Biochemist: The target is a YaaR family protein from Oceanobacillus, and the binder is a nanobody.

Target sequence: MKISSDIAAPRDGNLQRSPQSNSVSSFQNLVHSQSEQLKTQEFTQMVKQIAEQGNKLSRYRSFRELVKFKRMVKGFLEKATSEGYLLEKKHSFGMQGSRQLSTIKVIDEKIAQLAENVMDEEKKTLDILGLIGEIKGLLVNMYT

Starting nanobody: EVQLVESGGGLVQAGGSLRLSCVASGIIPTNALLAWYRQPPGNERDWVATIRNGRTYYADSVKGRFTVSRDNAKNTLYLQMNSLEPEDTATYYCWDLQNDIWGQGTLVTVSS

Backbone model:
């Protein structure tokens, strides 16, 4: 498989060298903040790879590049939902899940439109790049 | 849970015709993108034809000879193949883009 995420969170030992006054609360905040930064970096790198694959798709307009693009987007969506990242937003209980489902449905529809346009000789590279940009924006909105 | 099953393949002489069917076991939305692909012996799968919302698209190698269609009431995708050539010999697969589901394939052999 040429398409795979190679981003892994490294584990380093020996993170504690300072004295332990008030450090339990500070350590918990630091660990949580670092965990969120690592998750954001992973999603950002995935979106960058998806955009690069989208550029290849717009240039070659082949089934191979389309399938790669679709699988990368689906992999993003699976990782985001399986890690609970989409559910970590705390502002609208219940409504958050409904928005996430709606966004996933919109992304699925745009992937179908993208595939159709790639196969349509009358659609231009700009039309294809436009749809790729819309998909990218929706993915970025899911984790920012 | 949706499964796709192809049928209608077989041995046919060059210049002949075949009609392939792909029956879905579950509900496929009317706006789904459905496609036919083929895998010639020893080669990768190649796109053949696509249908979505009544719009159809064809690979250059099959334009004018093949027709894709969909019967929503029967939950079935069809591929009418006319003027078959030995180069059309392949295992033919149907594909549902949104569910990322392939059928098991049906073999078409075109003899000269």
């Amino acid at each position: 498989m040429k398409i795979s995420s190679d981003i892994a969170a490294p584990r380093d030992g020996n993170l504690q060298r300072s004295p332990q006054s008030n450090s339990v609360s500070s350590f918990q905040n630091l660990v949580h903040s670092q965990s969120e930064q690592l998750k954001t970096q992973e999603f950002t790198q995935m979106v960058k790879q998806i955009a690069e694959q989208g550029n290849k798709l717009s240039r070659y307009r082949s089934f191979r590049e389309l399938v790669k693009f679709k699988r990368m987007v689906k992999g993003f969506l699976e990782k985001a939902t399986s890690e609970g990242y989409l559910l970590e937003k705390k502002h609208s209980f219940g409504m958050q899940g409904s928005r996430q489902l709606s966004t996933i449905k919109v992304i699925d529809e745009k992937i179908a439109q993208l595939a159709e346009n790639v196969m349509d000789e009358e659609k231009k590279t700009l039309d294809i790049l436009g749809l790729i940009g819309e998909i990218k924006g929706l993915l970025v909105n899911m984790y920012t | 849970e949706v499964q796709l099953v192809e049928s209608g393949g077989g041995l046919v002489q060059a210049g002949g015709s075949l009609r392939l069917s792909c029956v879905a076991s579950g509900i496929i939305p009317t706006n789904a993108l459905l496609a036919w692909y083929r895998q010639p012996p020893g080669n990768e799968r190649d796109w053949v034809a696509t249908i979505r919302n009544g719009r159809t698209y064809y690979a250059d190698s099959v334009k004018g000879r093949f027709t894709v269609s969909r019967d929503n009431a029967k939950n079935t995708l069809y591929l009418q193949m006319n003027s078959l050539e030995p180069e059309d010999t392949a295992t033919y697969y149907c594909w549902d883009l949104q569910n990322d589901i392939w059928g098991q394939g049906t073999l078409v052999t075109v003899s000269s």

Where do they meet?

Structural biologist: On a mostly helical site, where the target offers hydrophobic F63, L66, I111, A112, A115 and M119, basic K70, R71 and K74, and acidic D108, E109 and E116. All structures and binding effects here are predictions, not experimental findings. Numbering is sequential along each chain, with no antibody scheme.

Biochemist: Does T50→F + R52→K, in the nanobody's CDR2, improve the fit?

Structural biologist: No, predicted binding worsens sharply. T50 rests against target M119, and R52 forms salt bridges with target E109 and E116. The variant cannot be placed reliably, and neither swap can be blamed alone.

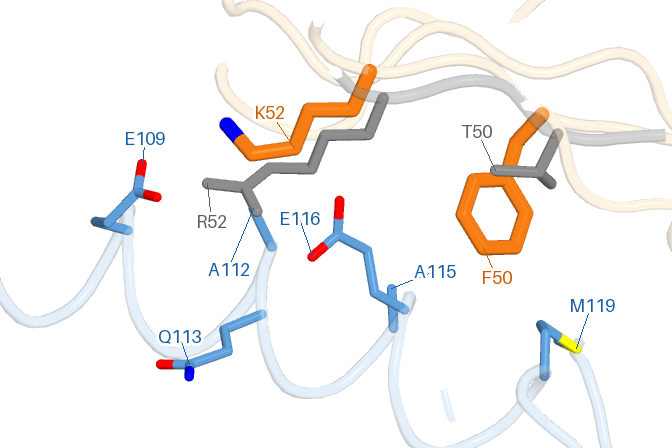
T50→F + R52→K near target E109, E116 and M119, with old side chains gray, new ones orange and target residues blue. Here and below, any dashes link polar atoms that lie close in one sampled model; the description keeps to bonds found in a majority of the models.

Biochemist: Would Y57→R leave binding unaffected?

Structural biologist: No, it is expected to drop. This CDR2 tyrosine hydrogen-bonds to target E116 and lies against M119 and D120. Arginine's placement is uncertain, but its charge may be a poor trade for the ring's packing.

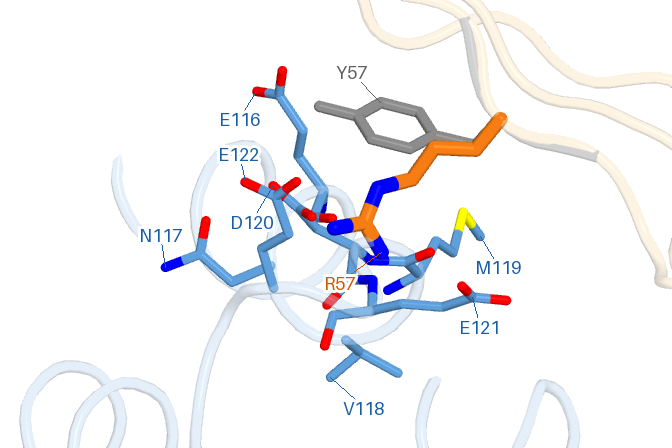
Y57→R overlaid on the earlier pose, near target E116, M119 and D120.

Biochemist: Does L97→F, in CDR3, cost us anything?

Structural biologist: No, it brings a large predicted gain and becomes the working design. Phenylalanine keeps leucine's backbone hydrogen bond to target K70 and its packing against K70, I111 and A112, while also reaching L66 and A115. The ring probably fills this hydrophobic patch better, outweighing the loss of binder D100's salt bridge to target K70.

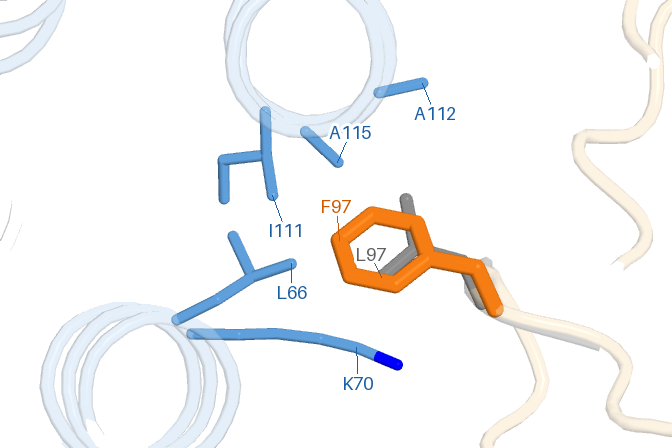
L97→F among target L66, K70, I111, A112 and A115.

Biochemist: Does Y57→T + F97→W enhance affinity over that working design?

Structural biologist: No, predicted affinity is greatly diminished, and no dependable pose emerges. Threonine may fall short of target E116 and M119, or tryptophan may crowd the hydrophobic patch; this step cannot separate them.

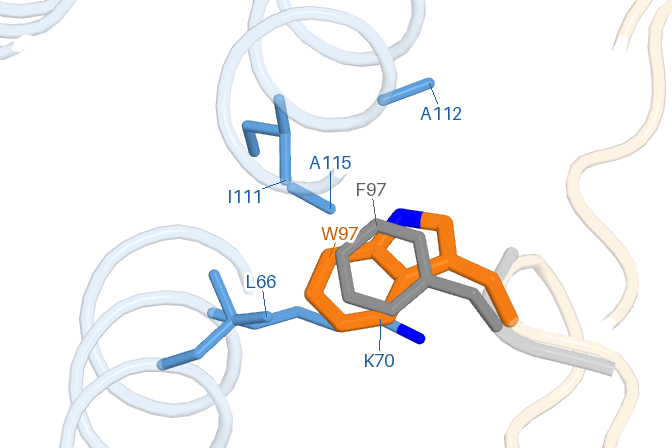
F97→W among target L66, K70, I111 and A115.

Biochemist: Does L33→V, in CDR1, improve complementarity?

Structural biologist: No, modelled binding is about unchanged. Leucine touches target A115 and E116, whereas valine touches A112, apparently an even trade. Leucine stays.

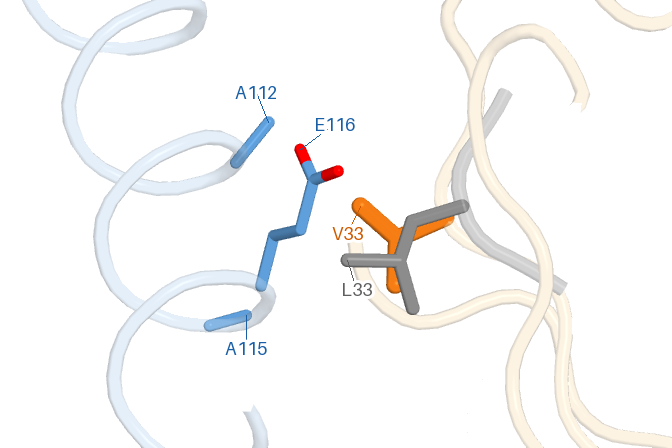
L33→V beside target A112, A115 and E116.

Biochemist: Is it true that Q98→W, in CDR3, would make no difference?

Structural biologist: No, predicted binding drops. Glutamine rests on target A112; tryptophan reaches K74, D108 and I111, with a backbone hydrogen bond to K74. However, binder L33 loses its packing and Y57 its hydrogen bond, suggesting that the bulky ring unsettles the other loops.

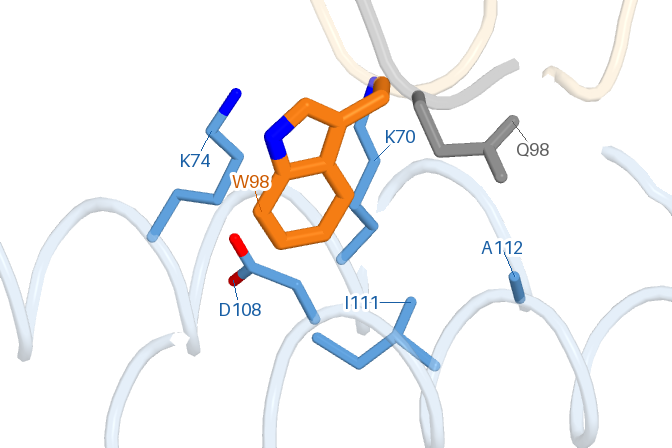
Q98→W near target K74, D108, I111 and A112.

Biochemist: Is there a cost to D100→E, also in CDR3?

Structural biologist: No cost; computed binding holds. Aspartate only grazes target K70, while the longer glutamate forms salt bridges with K70 and R71. Those added contacts bring no clear benefit, so aspartate stays.

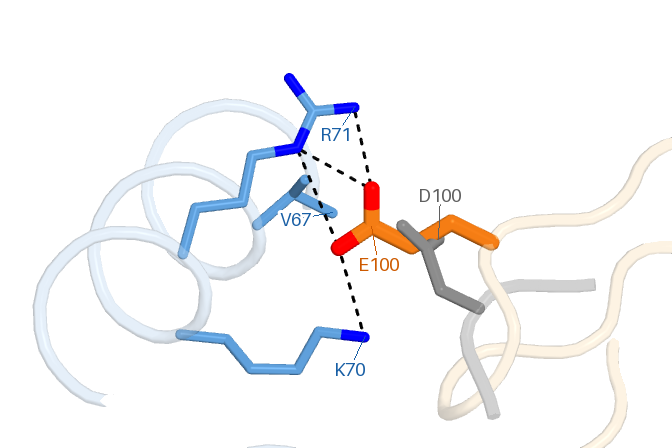
D100→E beside target V67, K70 and R71.

Biochemist: Does L33→K + R52→K show enhanced affinity?

Structural biologist: No, it is predicted to be far weaker, with no trustworthy pose. Lysine at 33 puts a charge where leucine meets target A115, and lysine at 52 may not reproduce arginine's hold on target E109 and E116. Either could be responsible.

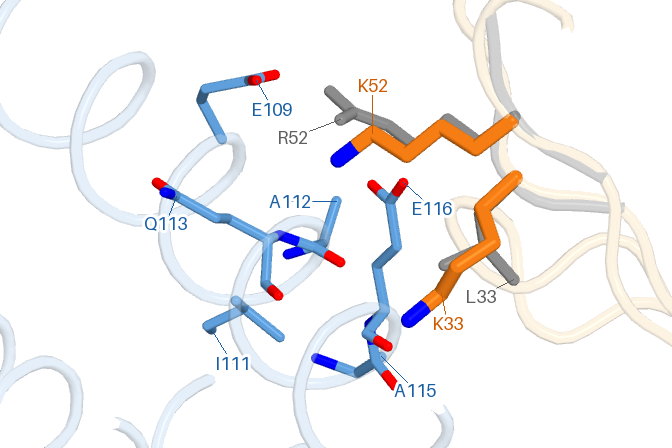
L33→K + R52→K overlaid on the earlier pose, near target E109, A115 and E116.

Biochemist: Does F97→Q improve the interface?

Structural biologist: No, modelled binding is much worse. The new contacts are uncertain, but a polar amide probably cannot replace a ring nestled among target L66, I111 and A115.

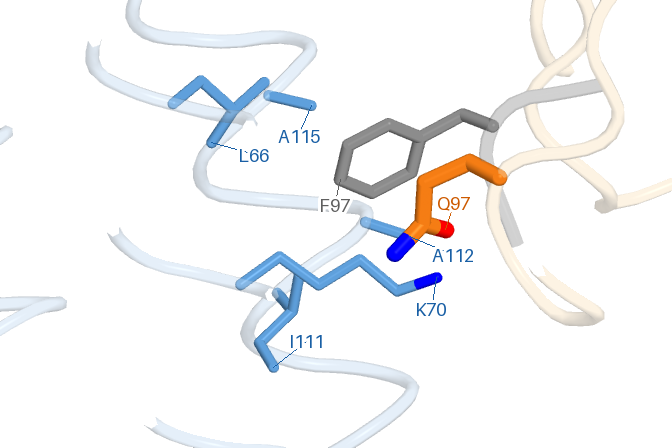
F97→Q among target L66, K70, I111 and A115.

Biochemist: Would Q98→V leave binding as it is?

Structural biologist: No, predicted binding rises, and valine joins the working design. It keeps the contact with target A112 and adds D108. Binder L33 shifts from target E116 to A112, binder R52 also meets A112, and binder D100 regains its salt bridge to target K70. A compact nonpolar side chain seems to let the loops settle together.

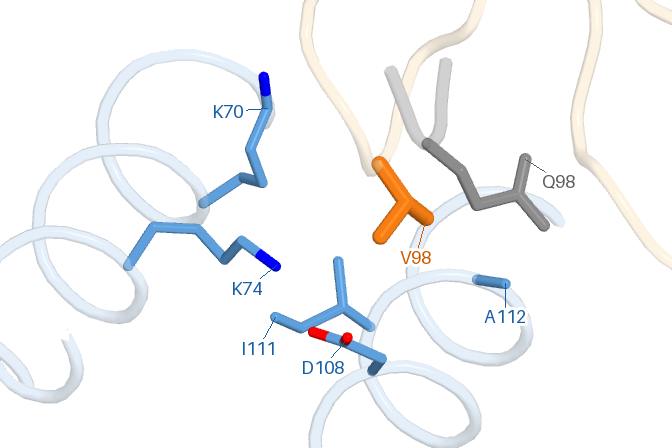
Q98→V near target D108, I111 and A112.

Biochemist: Does V98→W + D100→E cost us any binding?

Structural biologist: Yes, the prediction is a loss. Tryptophan gains target K70 and I111 but gives up A112, and binder N31 loses its hydrogen bond to target E109. Glutamate preserves aspartate's salt bridges, so tryptophan, already unfavorable alone, is the likelier cause.

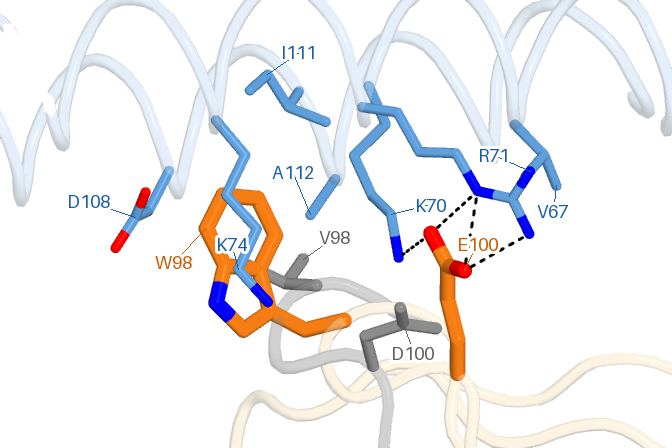
V98→W + D100→E near target K70, R71, D108 and A112.

Biochemist: Does W95→L + D100→E have higher affinity than the working design?

Structural biologist: Yes, predicted affinity is enhanced, and both swaps carry forward. In CDR3, W95 lies against target F63 and V67, whereas leucine makes no lasting contact. Glutamate keeps the salt bridges to target K70 and R71, and binder L33 regains target E116. Removing bulk might ease the fit, but the contacts do not clearly explain the gain.

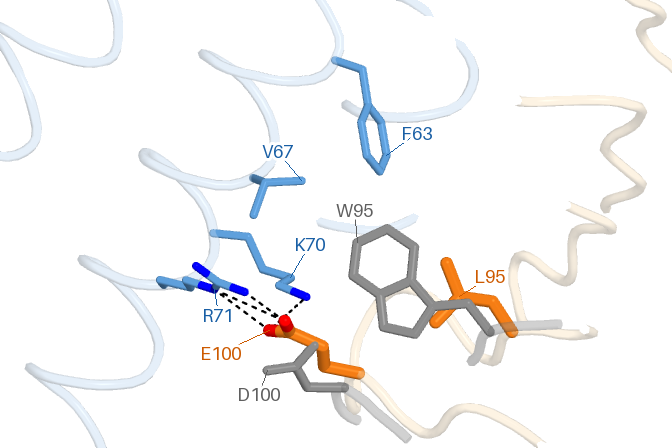
W95→L + D100→E near target F63, V67, K70 and R71.

Biochemist: Does E100→L improve complementarity?

Structural biologist: No, computed binding worsens. Leucine touches target K70 and R71 but cannot pair with their charges, and binder F97 loses its backbone hydrogen bond. An acid appears to suit this spot better.

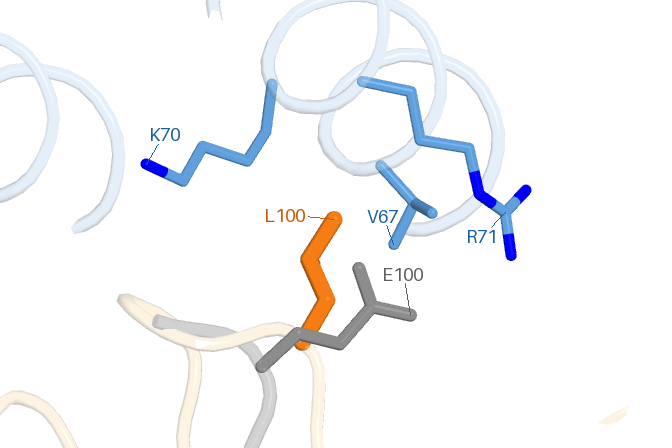
E100→L beside target V67, K70 and R71.

Biochemist: Is binding unaffected by R52→L + F97→Y?

Structural biologist: No, it is predicted to fall steeply, leaving no reliable pose. Leucine cannot form salt bridges with target E109 and E116, and tyrosine brings a hydroxyl to the hydrophobic patch around target F63 and L66. Their separate effects are unknown.

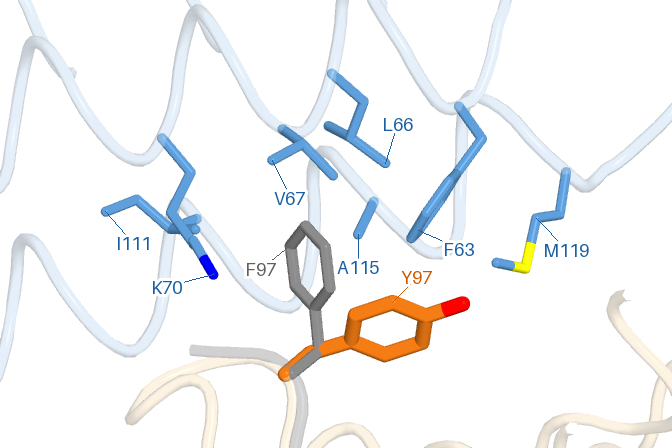
F97→Y overlaid on the earlier pose, near target F63, L66, K70 and A115.

Biochemist: Do we lose anything with N99→Y + E100→D?

Structural biologist: No, modelled binding holds. In CDR3, N99 just brushes target K74, while tyrosine leans on target D108 and hydrogen-bonds to it. Aspartate keeps the salt bridge to target K70 but loses R71. The effects may cancel, and neither swap is kept.

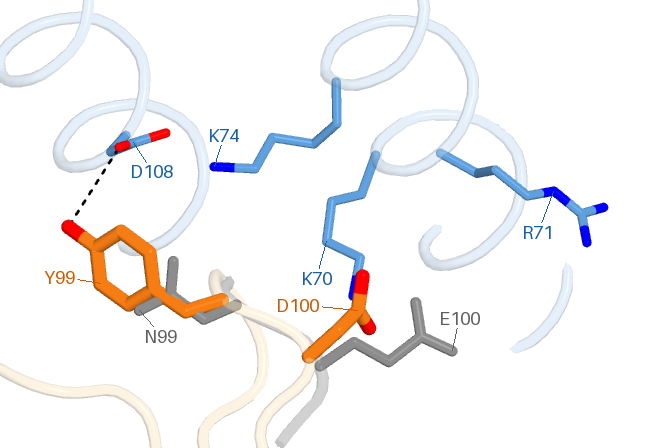
N99→Y + E100→D near target K70, R71, K74 and D108.

Biochemist: Does N31→D + V98→L enhance affinity?

Structural biologist: No, predicted affinity is comparable, so the working design stands. In CDR1, aspartate replaces a hydrogen bond to target E109 with a nearby like charge. Leucine keeps target D108 and I111 but loses A112. The contacts do not explain why this is tolerated.

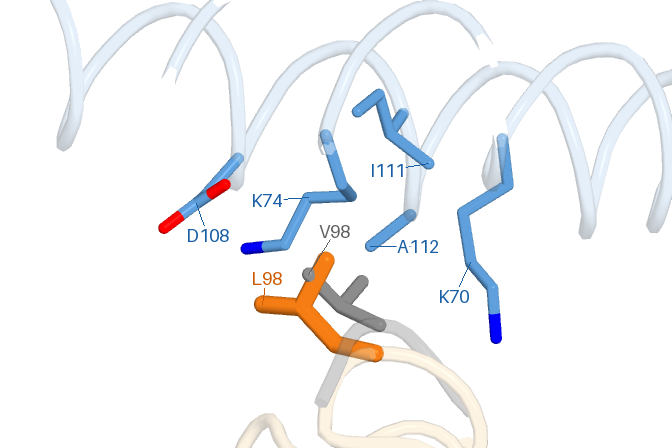
V98→L near target D108, I111 and A112.

Biochemist: Does V98→N give a better fit?

Structural biologist: No, binding is expected to worsen. Asparagine makes a backbone hydrogen bond to target K70 but gives up valine's packing on D108, I111 and A112, and binder Y57 loses target M119. Nonpolar contact seems more valuable here.

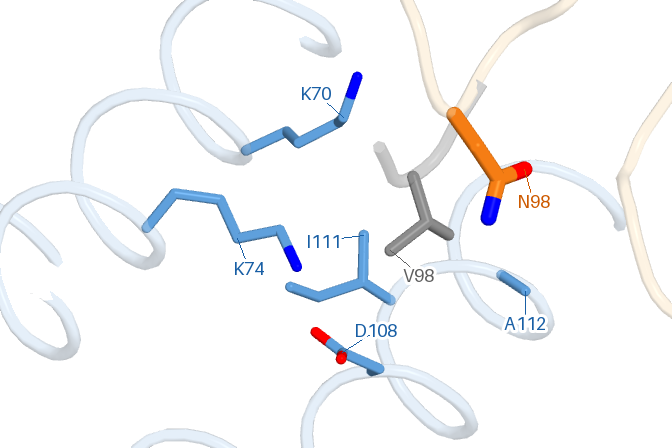
V98→N near target K70, D108, I111 and A112.

Biochemist: Which design comes out best overall?

Structural biologist: The one carrying W95→L + L97→F + Q98→V + D100→E. It is predicted to bind far better than the starting nanobody, with a confidently modelled interface.

Its sequence: EVQLVESGGGLVQAGGSLRLSCVASGIIPTNALLAWYRQPPGNERDWVATIRNGRTYYADSVKGRFTVSRDNAKNTLYLQMNSLEPEDTATYYCLDFVNEIWGQGTLVTVSS

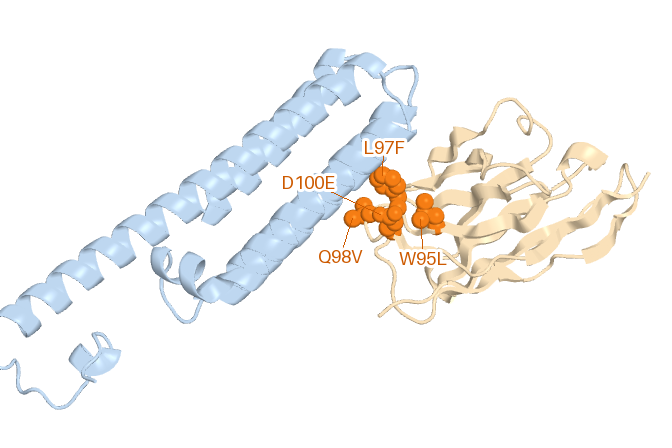
The final complex, with the target pale blue, the binder pale orange and the changed side chains as orange spheres.

Biochemist: What does this target want from a binder?

Structural biologist: In CDR3, the predictions favor phenylalanine at 97 against target F63, L66, K70 and A115; a modest aliphatic residue at 98 against target D108, I111 and A112; and an acid at 100 facing target K70 and R71. Leucine at 95 is favored alongside glutamate at 100.

They also favor keeping CDR2's R52 and Y57 around target E116, although R52 is only ever changed alongside another residue. Binder R55 adds a salt bridge there, binder W47 and T50 cover target M119, and binder Y37 meets target F63.

They argue against glutamine at binder position 97, tryptophan or asparagine at 98, leucine at 100 and arginine at 57. Larger rings at 97 are suspect too, though seen only in paired swaps. A side chain that adds contacts of its own can still lower predicted binding if its neighbors lose theirs.